# Fitting an antibody to archaeal ribosomal protein uL23

How can a binder cover exposed hydrophobic side chains when charged groups lie right beside them? Burying the greasy surface is favorable, but taking water from a charge is costly unless a new partner replaces it. This site on the archaeal large ribosomal subunit protein uL23 poses that problem to an antibody Fv. All structures and binding outcomes here are computed, and none has been checked by experiment.

The target sequence: MKNPHDVIVHPLITEKTVATMERDNILTFIVTMESNKQDIYNAVEELYEVEVEKVSTTVLSSGKKKAYVKLKEEYPADEVATKIGVF

The starting binder: VH: QVQLVQSGAEVKKPGASVKVSCKASGYDFEYYILHWVRQAPGQGLEWMGRITPYEGETKYAPRLQDRVTMTRDTSTSTVYMELSSLRSEDTAVYYCARIEVDIKEDYWGQGTTVTVSS VL: DVVMTQSPLSLPVTLGQPASISCKSSQSLKEISALSTLHWFQQRPGQSPRRLIYKESNRDSGVPDRFSGSGSGTDFTLKISRVEAEDVGVYYCMQQSFHLSTFGQGTRLEIK

The predicted pose of the binder on its target:
């Protein structure tokens, strides 16, 4: 299992990602290209002590990967973001 | 090391426009919000707006919204602030700054003096 | 619009004595945005500002432990336990949210 700090590069905060966080309970990250959905799933659960419902990814033209991480409803994403300082 | 280097001082007449640049280096430019803050002589700090370089999204202080435009060029890691319809009250030092909630260090440009006089 | 109000605006202090600066928000930060937070900045004479405190109470790197921040909601405080000559300058609180941010008017700290 990969070190979570070798998976998560940076939280991605934009008007769109803030909206999806509030509307859909999704946190958005830039992750390493070598990471797969299971790596991201495990890293987020370990780093932030949450339960993840679903991970989706897309490859960016920059050669990095964007991850959409939906948290289970017991973990409001806006409260998690506030606690960990995702901004 | 993180650096924000701004363009040089400018003298403008009322009614003109000014465009100040802020070149970033030492970090992954597109993932960090940049703010513009100004300070008139003897006065406090005034937040002007911010830009997210990833998508070029902007938010401006309501008092300035009709006159300020912020843009970025990801190929040169540079943000720009343009202020139009200049007035003498716009005489100030203009700063760009990287101010993050979860990072234990902020970074400020050296400031750009803009003087508006007839 | 959120207004951040500092008091006092001028603060003469004897060297070695404590100082306390208040910042009040016109709205609770949580009502502005879930992501709203409060920072404190110092601007020494002739210099760019630098942040001292982030997220209400966390010291930035290299900030002496004589500086502390506290508060929540609408009422926030910056304290300096023992003022030193190098602390002369203007102190600003700032409400930062993803959308809009606002500075207080500033508090000028001087040695009397």
């Amino acid at each position: 299992m990969k070190n979570p700090h070798d998976v998560i590069v940076h939280p991605l905060i934009t008007e769109k990602t803030v909206a999806t966080m509030e509307r859909d309970n999704i946190l958005t990250f830039i992750v390493t290209m070598e990471s797969n959905k299971q790596d991201i799933y495990n890293a987020v659960e370990e780093l932030y002590e949450v339960e993840v419902e679903k991970v989706s990814t897309t490859v960016l033209s920059s050669g990095k990967k964007k991850a959409y991480v939906k948290l289970k409803e017991e973990y409001p994403a806006d409260e998690v973001a506030t606690k960990i300082g995702v901004f | 090391q993180v650096q924000l280097v701004q363009s040089g001082a400018e003298v403008k007449k009322p009614g003109a426009s000014v465009k100040v640049s802020c070149k970033a280096s030492g970090y992954d430019f597109e993932y960090y919000i940049l703010h513009w803050v100004r300070q008139a002589p003897g006065q406090g700090l005034e937040w002007m707006g911010r830009i997210t370089p990833y998508e070029g999204e902007t938010k401006y202080a309501p008092r300035l919204q009709d006159r300020v435009t912020m843009t970025r060029d990801t190929s040169t890691s540079t943000v720009y602030m343009e202020l139009s319809s200049l007035r003498s009250e716009d005489t100030a030092v203009y700063y760009c700054a990287r101010i993050e909630v979860d990072i234990k260090e902020d970074y400020w440009g050296q400031g750009t003096t803009v003087t508006v006089s007839s | 619009d959120v207004v951040m109000t500092q008091s006092p605006l001028s603060l003469p202090v004897t060297l070695g004595q404590p100082a306390s600066i208040s910042c009040k928000s016109s709205q609770s930060l949580k009502e502005i945005s879930a992501l709203s937070t409060l920072h404190w900045f110092q601007q020494r004479p002739g210099q760019s500002p630098r942040r001292l405190i982030y997220k209400e109470s966390n010291r930035d790197s290299g900030v002496p432990d004589r500086f502390s921040g506290s508060g929540s909601g609408t009422d926030f405080t910056l304290k300096i336990s023992r003022v030193e000559a190098e602390d002369v300058g203007v102190y600003y609180c700032m409400q930062q949210s993803f959308h809009l941010s606002t500075f207080g008017q500033g508090t000028r700290l001087e040695i009397k």

Binder residues are marked heavy or light, and numbering runs sequentially along each chain rather than following an antibody scheme. Each trial makes a swap in the parent, the best design so far.

## 1. Heavy T52I

Is heavy T52I expected to increase the binder's affinity for the target? Yes, a large increase is expected. In CDR-H2, threonine only grazes target I13, whereas isoleucine rests against target T14, which heavy E55 stops touching. The larger, nonpolar side chain probably fits this target loop more snugly. The swap joins the parent.

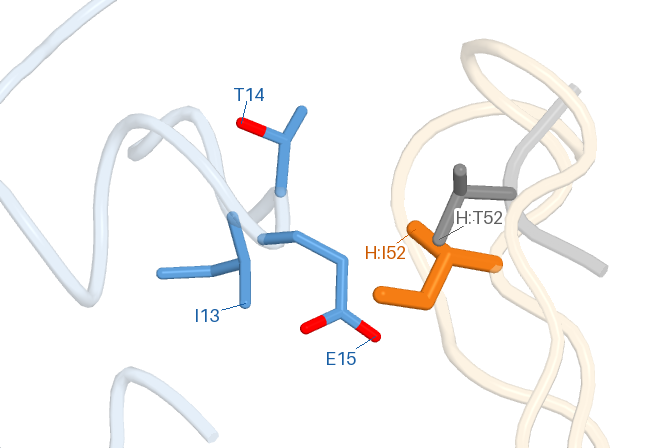
Heavy T52I beside target I13, T14 and E15, with the old side chain gray, the new one orange and target residues blue. In every panel, a dashed line is a polar contact in that particular model; the text goes by what most predictions agree on, which may be fewer bonds.

## 2. Heavy E57H

True or false: heavy E57H is predicted to cost the binder some binding. True, a loss is predicted. The CDR-H2 glutamate lies against target E15 and hydrogen-bonds to its backbone. Histidine keeps the contact but drops the bond. Heavy E55 takes up a bond to that backbone and touches target T14, apparently without making up the difference. The parent keeps glutamate.

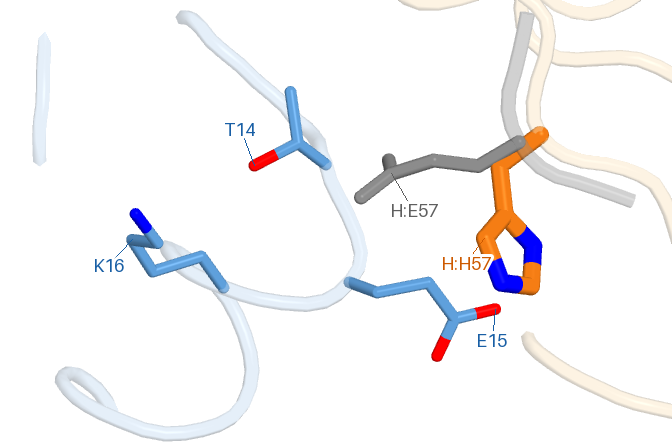
Heavy E57H beside target T14, E15 and K16.

## 3. Heavy V101D

Would heavy V101D strengthen the modelled grip on the target? No, it weakens that grip greatly. This CDR-H3 valine sits against the ring of target F87, and with aspartate no reliable bound structure emerges. A likely reason is that the carboxylate would have to shed water beside a hydrophobic group that offers nothing in return. Valine stays.

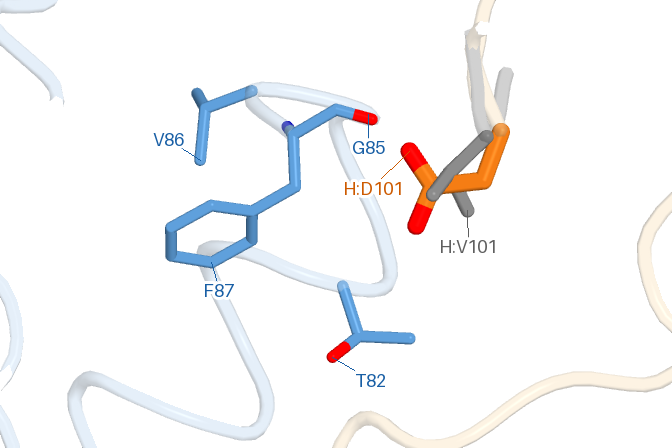
Heavy V101D laid onto the parent's pose, with target T82, G85, V86 and F87.

## 4. Heavy E57Y

Would you expect heavy E57Y to help the binder engage the target? No, it should hinder engagement severely. The parent's glutamate bonds to the backbone of target E15, while the tyrosine variant cannot be placed with confidence. A bulky ring may be unable to approach that backbone in the same way. The swap is dropped.

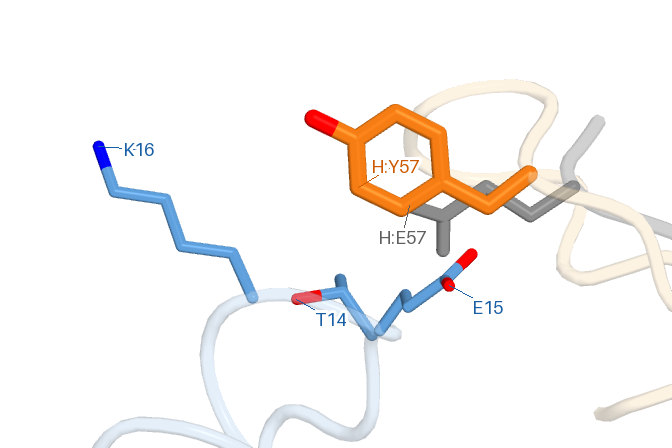
Heavy E57Y near target T14, E15 and K16.

## 5. Heavy Y32H

Is heavy Y32H expected to raise affinity? No, little change is expected. The CDR-H1 tyrosine touches and hydrogen-bonds to target H10, whereas histidine finds no lasting partner. Elsewhere, light K55 gains a hydrogen bond to the backbone of target K83, which may offset the loss. The parent is unchanged.

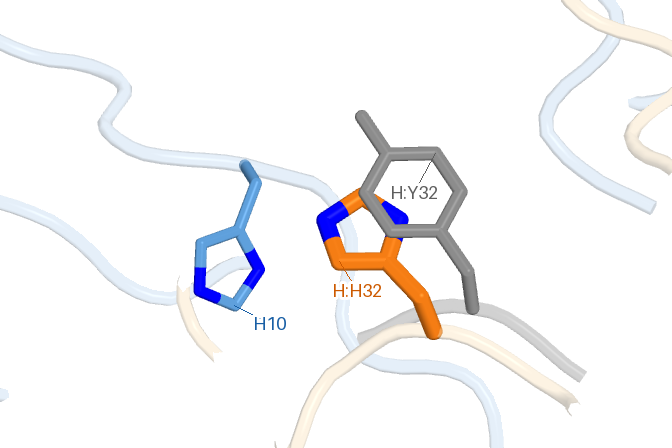
Heavy Y32H beside target H10.

## 6. Heavy E100S

True or false: heavy E100S would give up some predicted binding. False; in the model, binding is retained. Glutamate in CDR-H3 merely brushes target F87, and serine is similarly marginal against target G85 and F87. Heavy E57 also ends up near the like charge of target E15, with no evident net cost. With nothing gained, the parent stands.

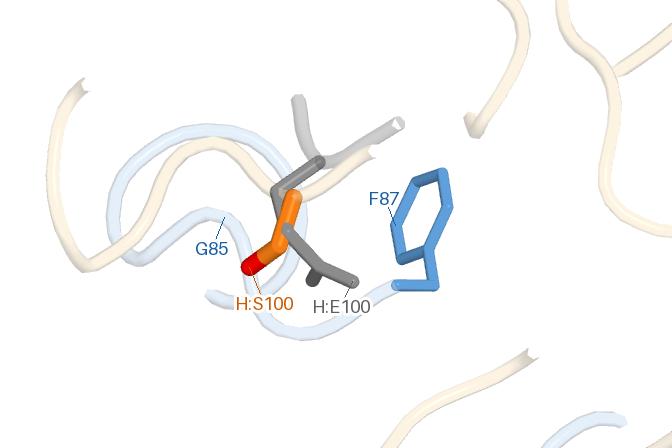
Heavy E100S near target G85 and F87.

## 7. Light L35R

Would light L35R tighten the predicted grip? No, the modelled grip weakens. Leucine in CDR-L1 nestles against target M21, D78 and F87. Arginine keeps target M21 and F87 and forms a salt bridge with target E22, but loses target D78, while heavy E57 comes close to the like charge of target E15. The salt bridge apparently does not repay these costs, so leucine stays.

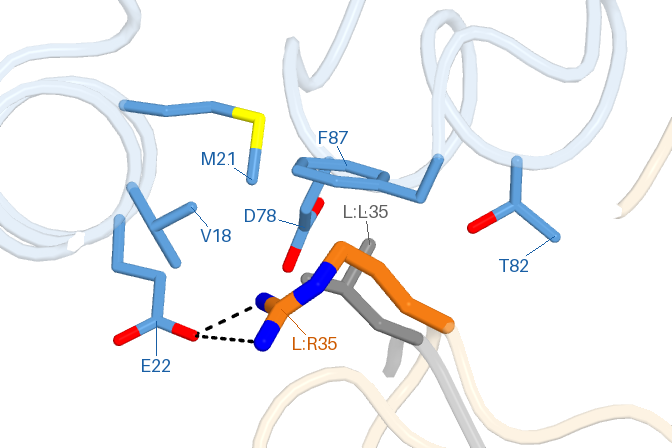
Light L35R among target V18, M21, E22, D78, T82 and F87.

## 8. Heavy E57Q

Would you expect heavy E57Q to aid engagement? No, it should hinder it. Glutamine preserves both the contact with target E15 and the bond to its backbone, and light T37 even gains contact with target F87, so the contacts do not explain the loss. Since histidine, tyrosine and glutamine all fall short, the negative charge itself may matter. Glutamate remains.

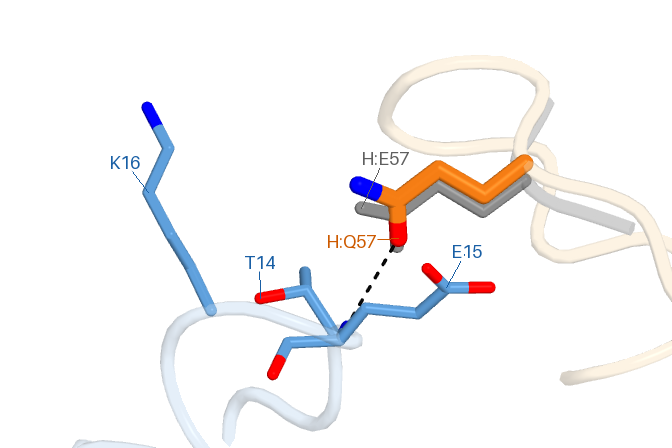
Heavy E57Q beside target T14, E15 and K16.

## 9. Light F98Y

Is light F98Y expected to increase affinity? No, a large decrease is expected. The CDR-L3 phenylalanine lies across target I13, T14, E15 and V18, where a loop runs into a helix. Tyrosine adds only a hydroxyl, yet leaves no convincing complex. The ring probably occupies a close-fitting space without room or a partner for that group. The parent keeps phenylalanine.

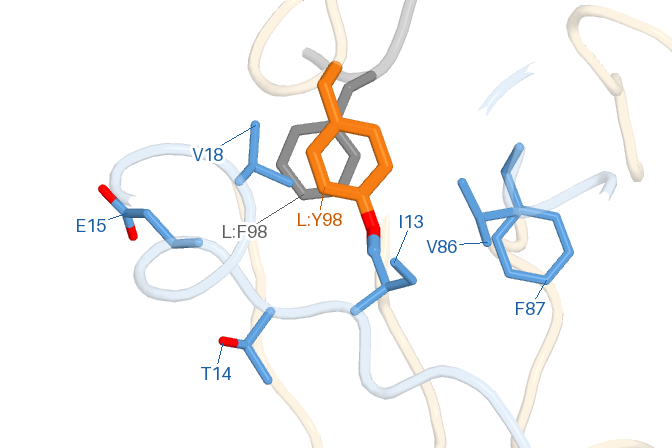
Light F98Y among target I13, T14, E15, V18, V86 and F87.

## 10. Light S33H

True or false: light S33H is predicted to sacrifice some binding. False; predicted binding holds about level. Serine in CDR-L1 hardly reaches target E22, while the longer histidine hydrogen-bonds to it. Such a bond may be worth little more than the bonds to water it replaces. The swap is not carried forward.

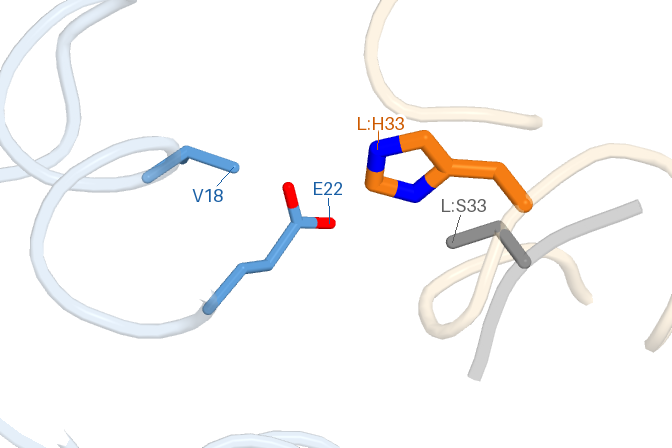
Light S33H near target V18 and E22.

## 11. Heavy Y54N

Would heavy Y54N strengthen the binder's computed hold? No, it is predicted to weaken sharply. The CDR-H2 tyrosine spans target L12 and T14, and the asparagine variant settles into no dependable binding mode. A short, polar amide probably cannot replace the broad face that the ring presents to this loop. Tyrosine stays.

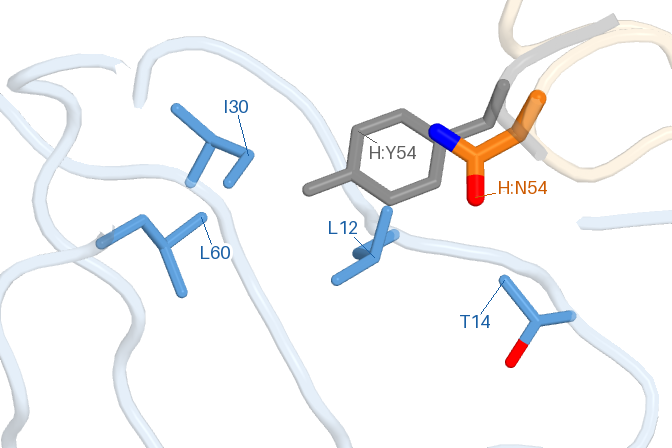
Heavy Y54N beside target L12, T14, I30 and L60.

## 12. Light T37V

Would you expect light T37V to help the binder engage? Yes, it should help. Neither side chain at this CDR-L1 position keeps steady contact with the target, so the contacts offer no explanation. Valine has nearly the shape of threonine, with a methyl in place of the hydroxyl, and might help settle the binder's own loop. The swap joins heavy T52I in the parent.

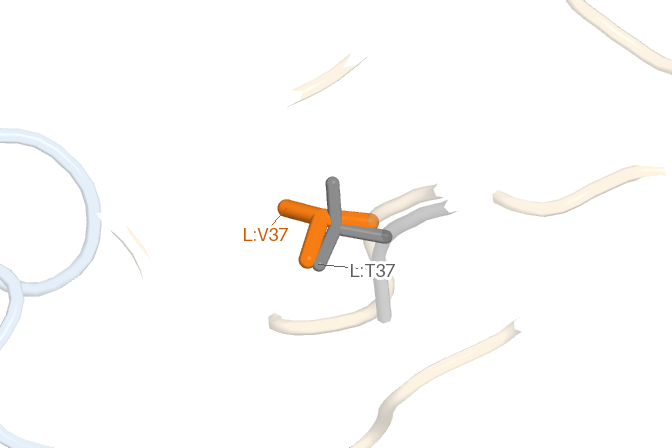
Light T37V, with no target residue close enough to be drawn.

## 13. Heavy Y54T

Is heavy Y54T expected to improve affinity? No, a decrease is expected. Threonine keeps the tyrosine's contact with target T14 but loses target L12. Heavy Y32 also lets go of target H10, and heavy E100 of target V86. The branched side chain may preserve part of the ring's fit, which would explain a milder loss than with asparagine. The parent stands.

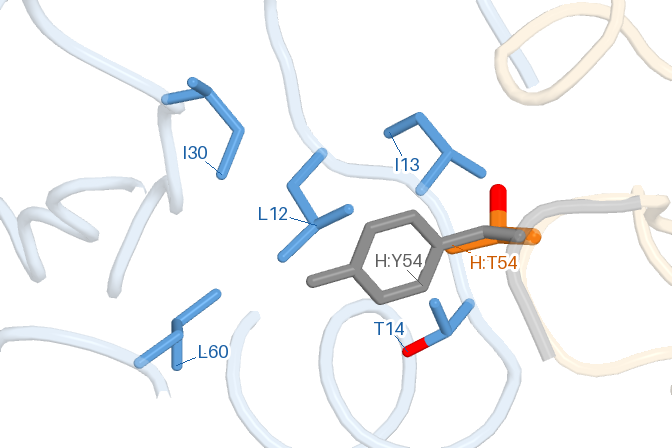
Heavy Y54T near target L12, I13, T14, I30 and L60.

## 14. Light F98Y

True or false: light F98Y would cost predicted binding in the parent that now carries light T37V. True, and the predicted loss is again large. Phenylalanine here touches target F87 as well as target I13, T14, E15 and V18, while tyrosine yields no trustworthy bound arrangement. The hydroxyl seems unwelcome in either background, and phenylalanine remains.

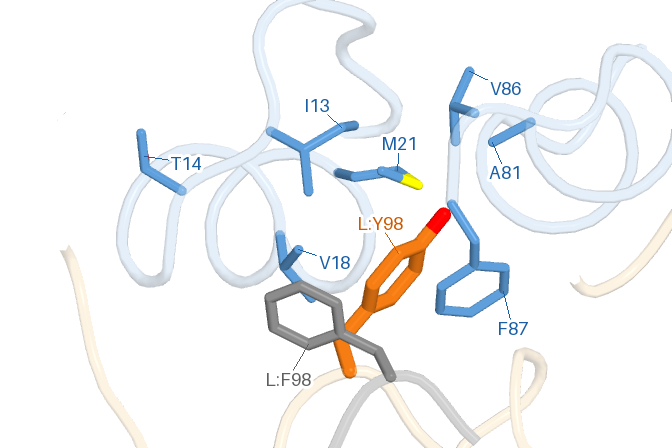
Light F98Y among target I13, T14, V18, M21 and F87.

## 15. Heavy Y54G

Would heavy Y54G firm up the modelled grip? No, that grip becomes far weaker. Glycine removes the side chain that covers target L12 and T14, and the binder's placement becomes uncertain. Extra loop flexibility may contribute, but losing the ring is what glycine shares with asparagine and threonine. The swap is set aside.

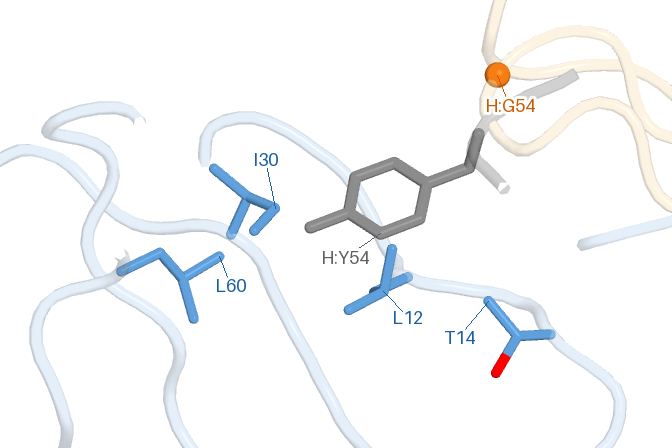
Heavy Y54G beside target L12, T14, I30 and L60.

## 16. Heavy I52R

Would you expect heavy I52R to improve engagement? No, it should hinder it greatly. Isoleucine fits against target T14, whereas arginine gives no credible complex. With threonine also trailing isoleucine, this position seems to suit moderate nonpolar bulk, and a long, charged side chain may be hard to accommodate. Isoleucine stays.

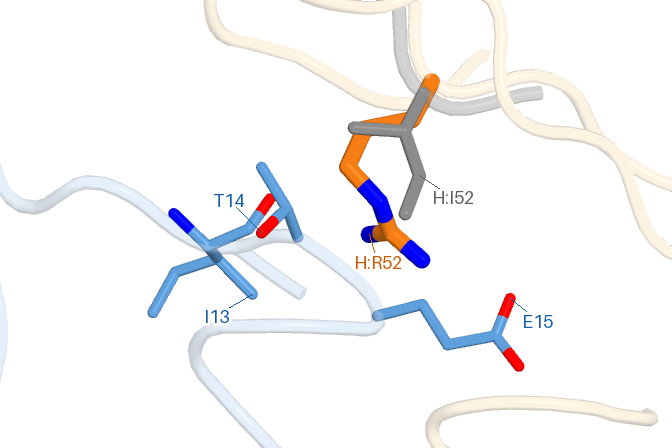
Heavy I52R near target I13, T14 and E15.

## 17. Heavy Y31N

Is heavy Y31N expected to raise affinity? No, a drop is expected. The CDR-H1 tyrosine lies over the target's strands at H10 and I30 and hydrogen-bonds to target K64. Asparagine retains only target H10, probably for lack of reach. Heavy Y32 loses target H10 and heavy E100 loses target V86, and new contacts from heavy E55 and E57 to target T14 do not appear to compensate. The parent keeps tyrosine.

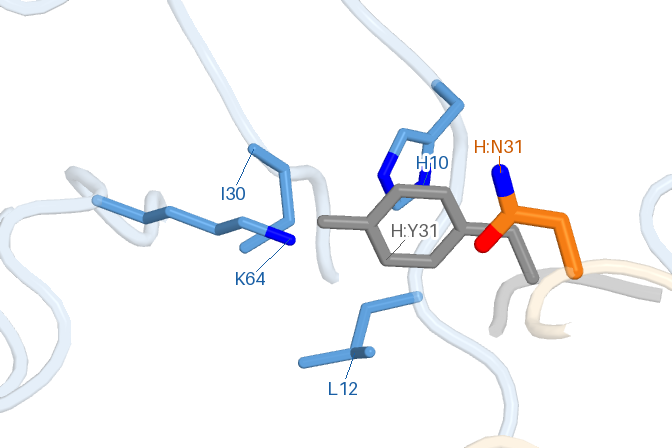
Heavy Y31N beside target H10, L12, I30 and K64.

## 18. Light A34S

True or false: light A34S would cost some predicted binding. False; a gain is predicted. Alanine in CDR-L1 rests against target D78, and serine keeps that contact while adding a hydrogen bond. Heavy D102 also gains contact with target G85. The small hydroxyl seems to give the aspartate a partner without crowding it. The swap is kept.

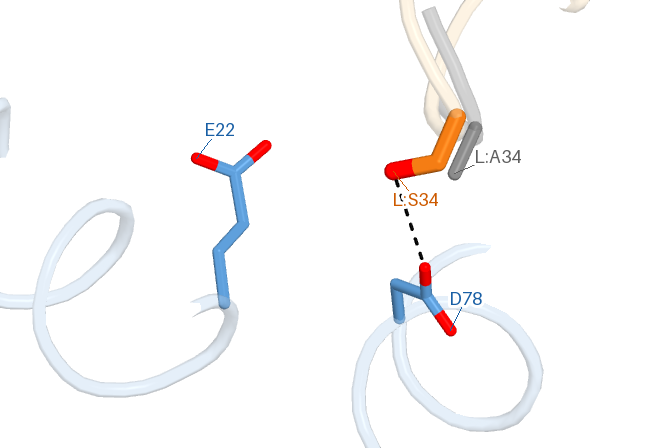
Light A34S near target E22 and D78.

## What this target wants from a binder

The best design carries heavy T52I + light T37V + light A34S and is predicted to bind far better than the starting one.

Its sequence: VH: QVQLVQSGAEVKKPGASVKVSCKASGYDFEYYILHWVRQAPGQGLEWMGRIIPYEGETKYAPRLQDRVTMTRDTSTSTVYMELSSLRSEDTAVYYCARIEVDIKEDYWGQGTTVTVSS VL: DVVMTQSPLSLPVTLGQPASISCKSSQSLKEISSLSVLHWFQQRPGQSPRRLIYKESNRDSGVPDRFSGSGSGTDFTLKISRVEAEDVGVYYCMQQSFHLSTFGQGTRLEIK

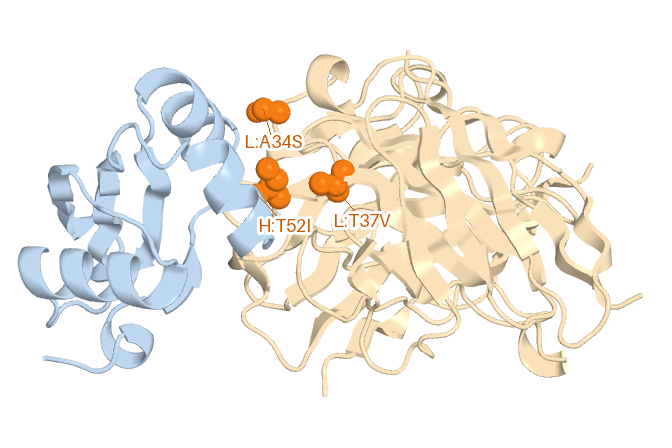
The whole final complex, with the target pale blue, the binder pale orange and the side chains that differ from the start as orange spheres.

The predictions favor hydrophobic side chains around target F87: valine at heavy 101, leucine at light 35 and phenylalanine at light 98. Along the target loop from L12 to T14, they favor isoleucine at heavy 52 and the broad ring of tyrosine at heavy 54. Another tyrosine, at heavy 31, covers target H10 and I30. Valine at light 37 also helps, perhaps indirectly.

Among polar groups, they favor serine at light 34 for target D78, and glutamate at heavy 57 for the backbone of target E15. The final model also has salt bridges from heavy R50 and K59 to target E15 and from heavy E30 to target K64, though no trial tests their worth. Heavy 32, heavy 100 and light 33 each tolerate the swap tried.

The predictions argue against putting a charge at heavy 52, heavy 101 or light 35, shrinking the tyrosines at heavy 31 and 54, replacing the glutamate at heavy 57, or adding even a hydroxyl to the ring at light 98.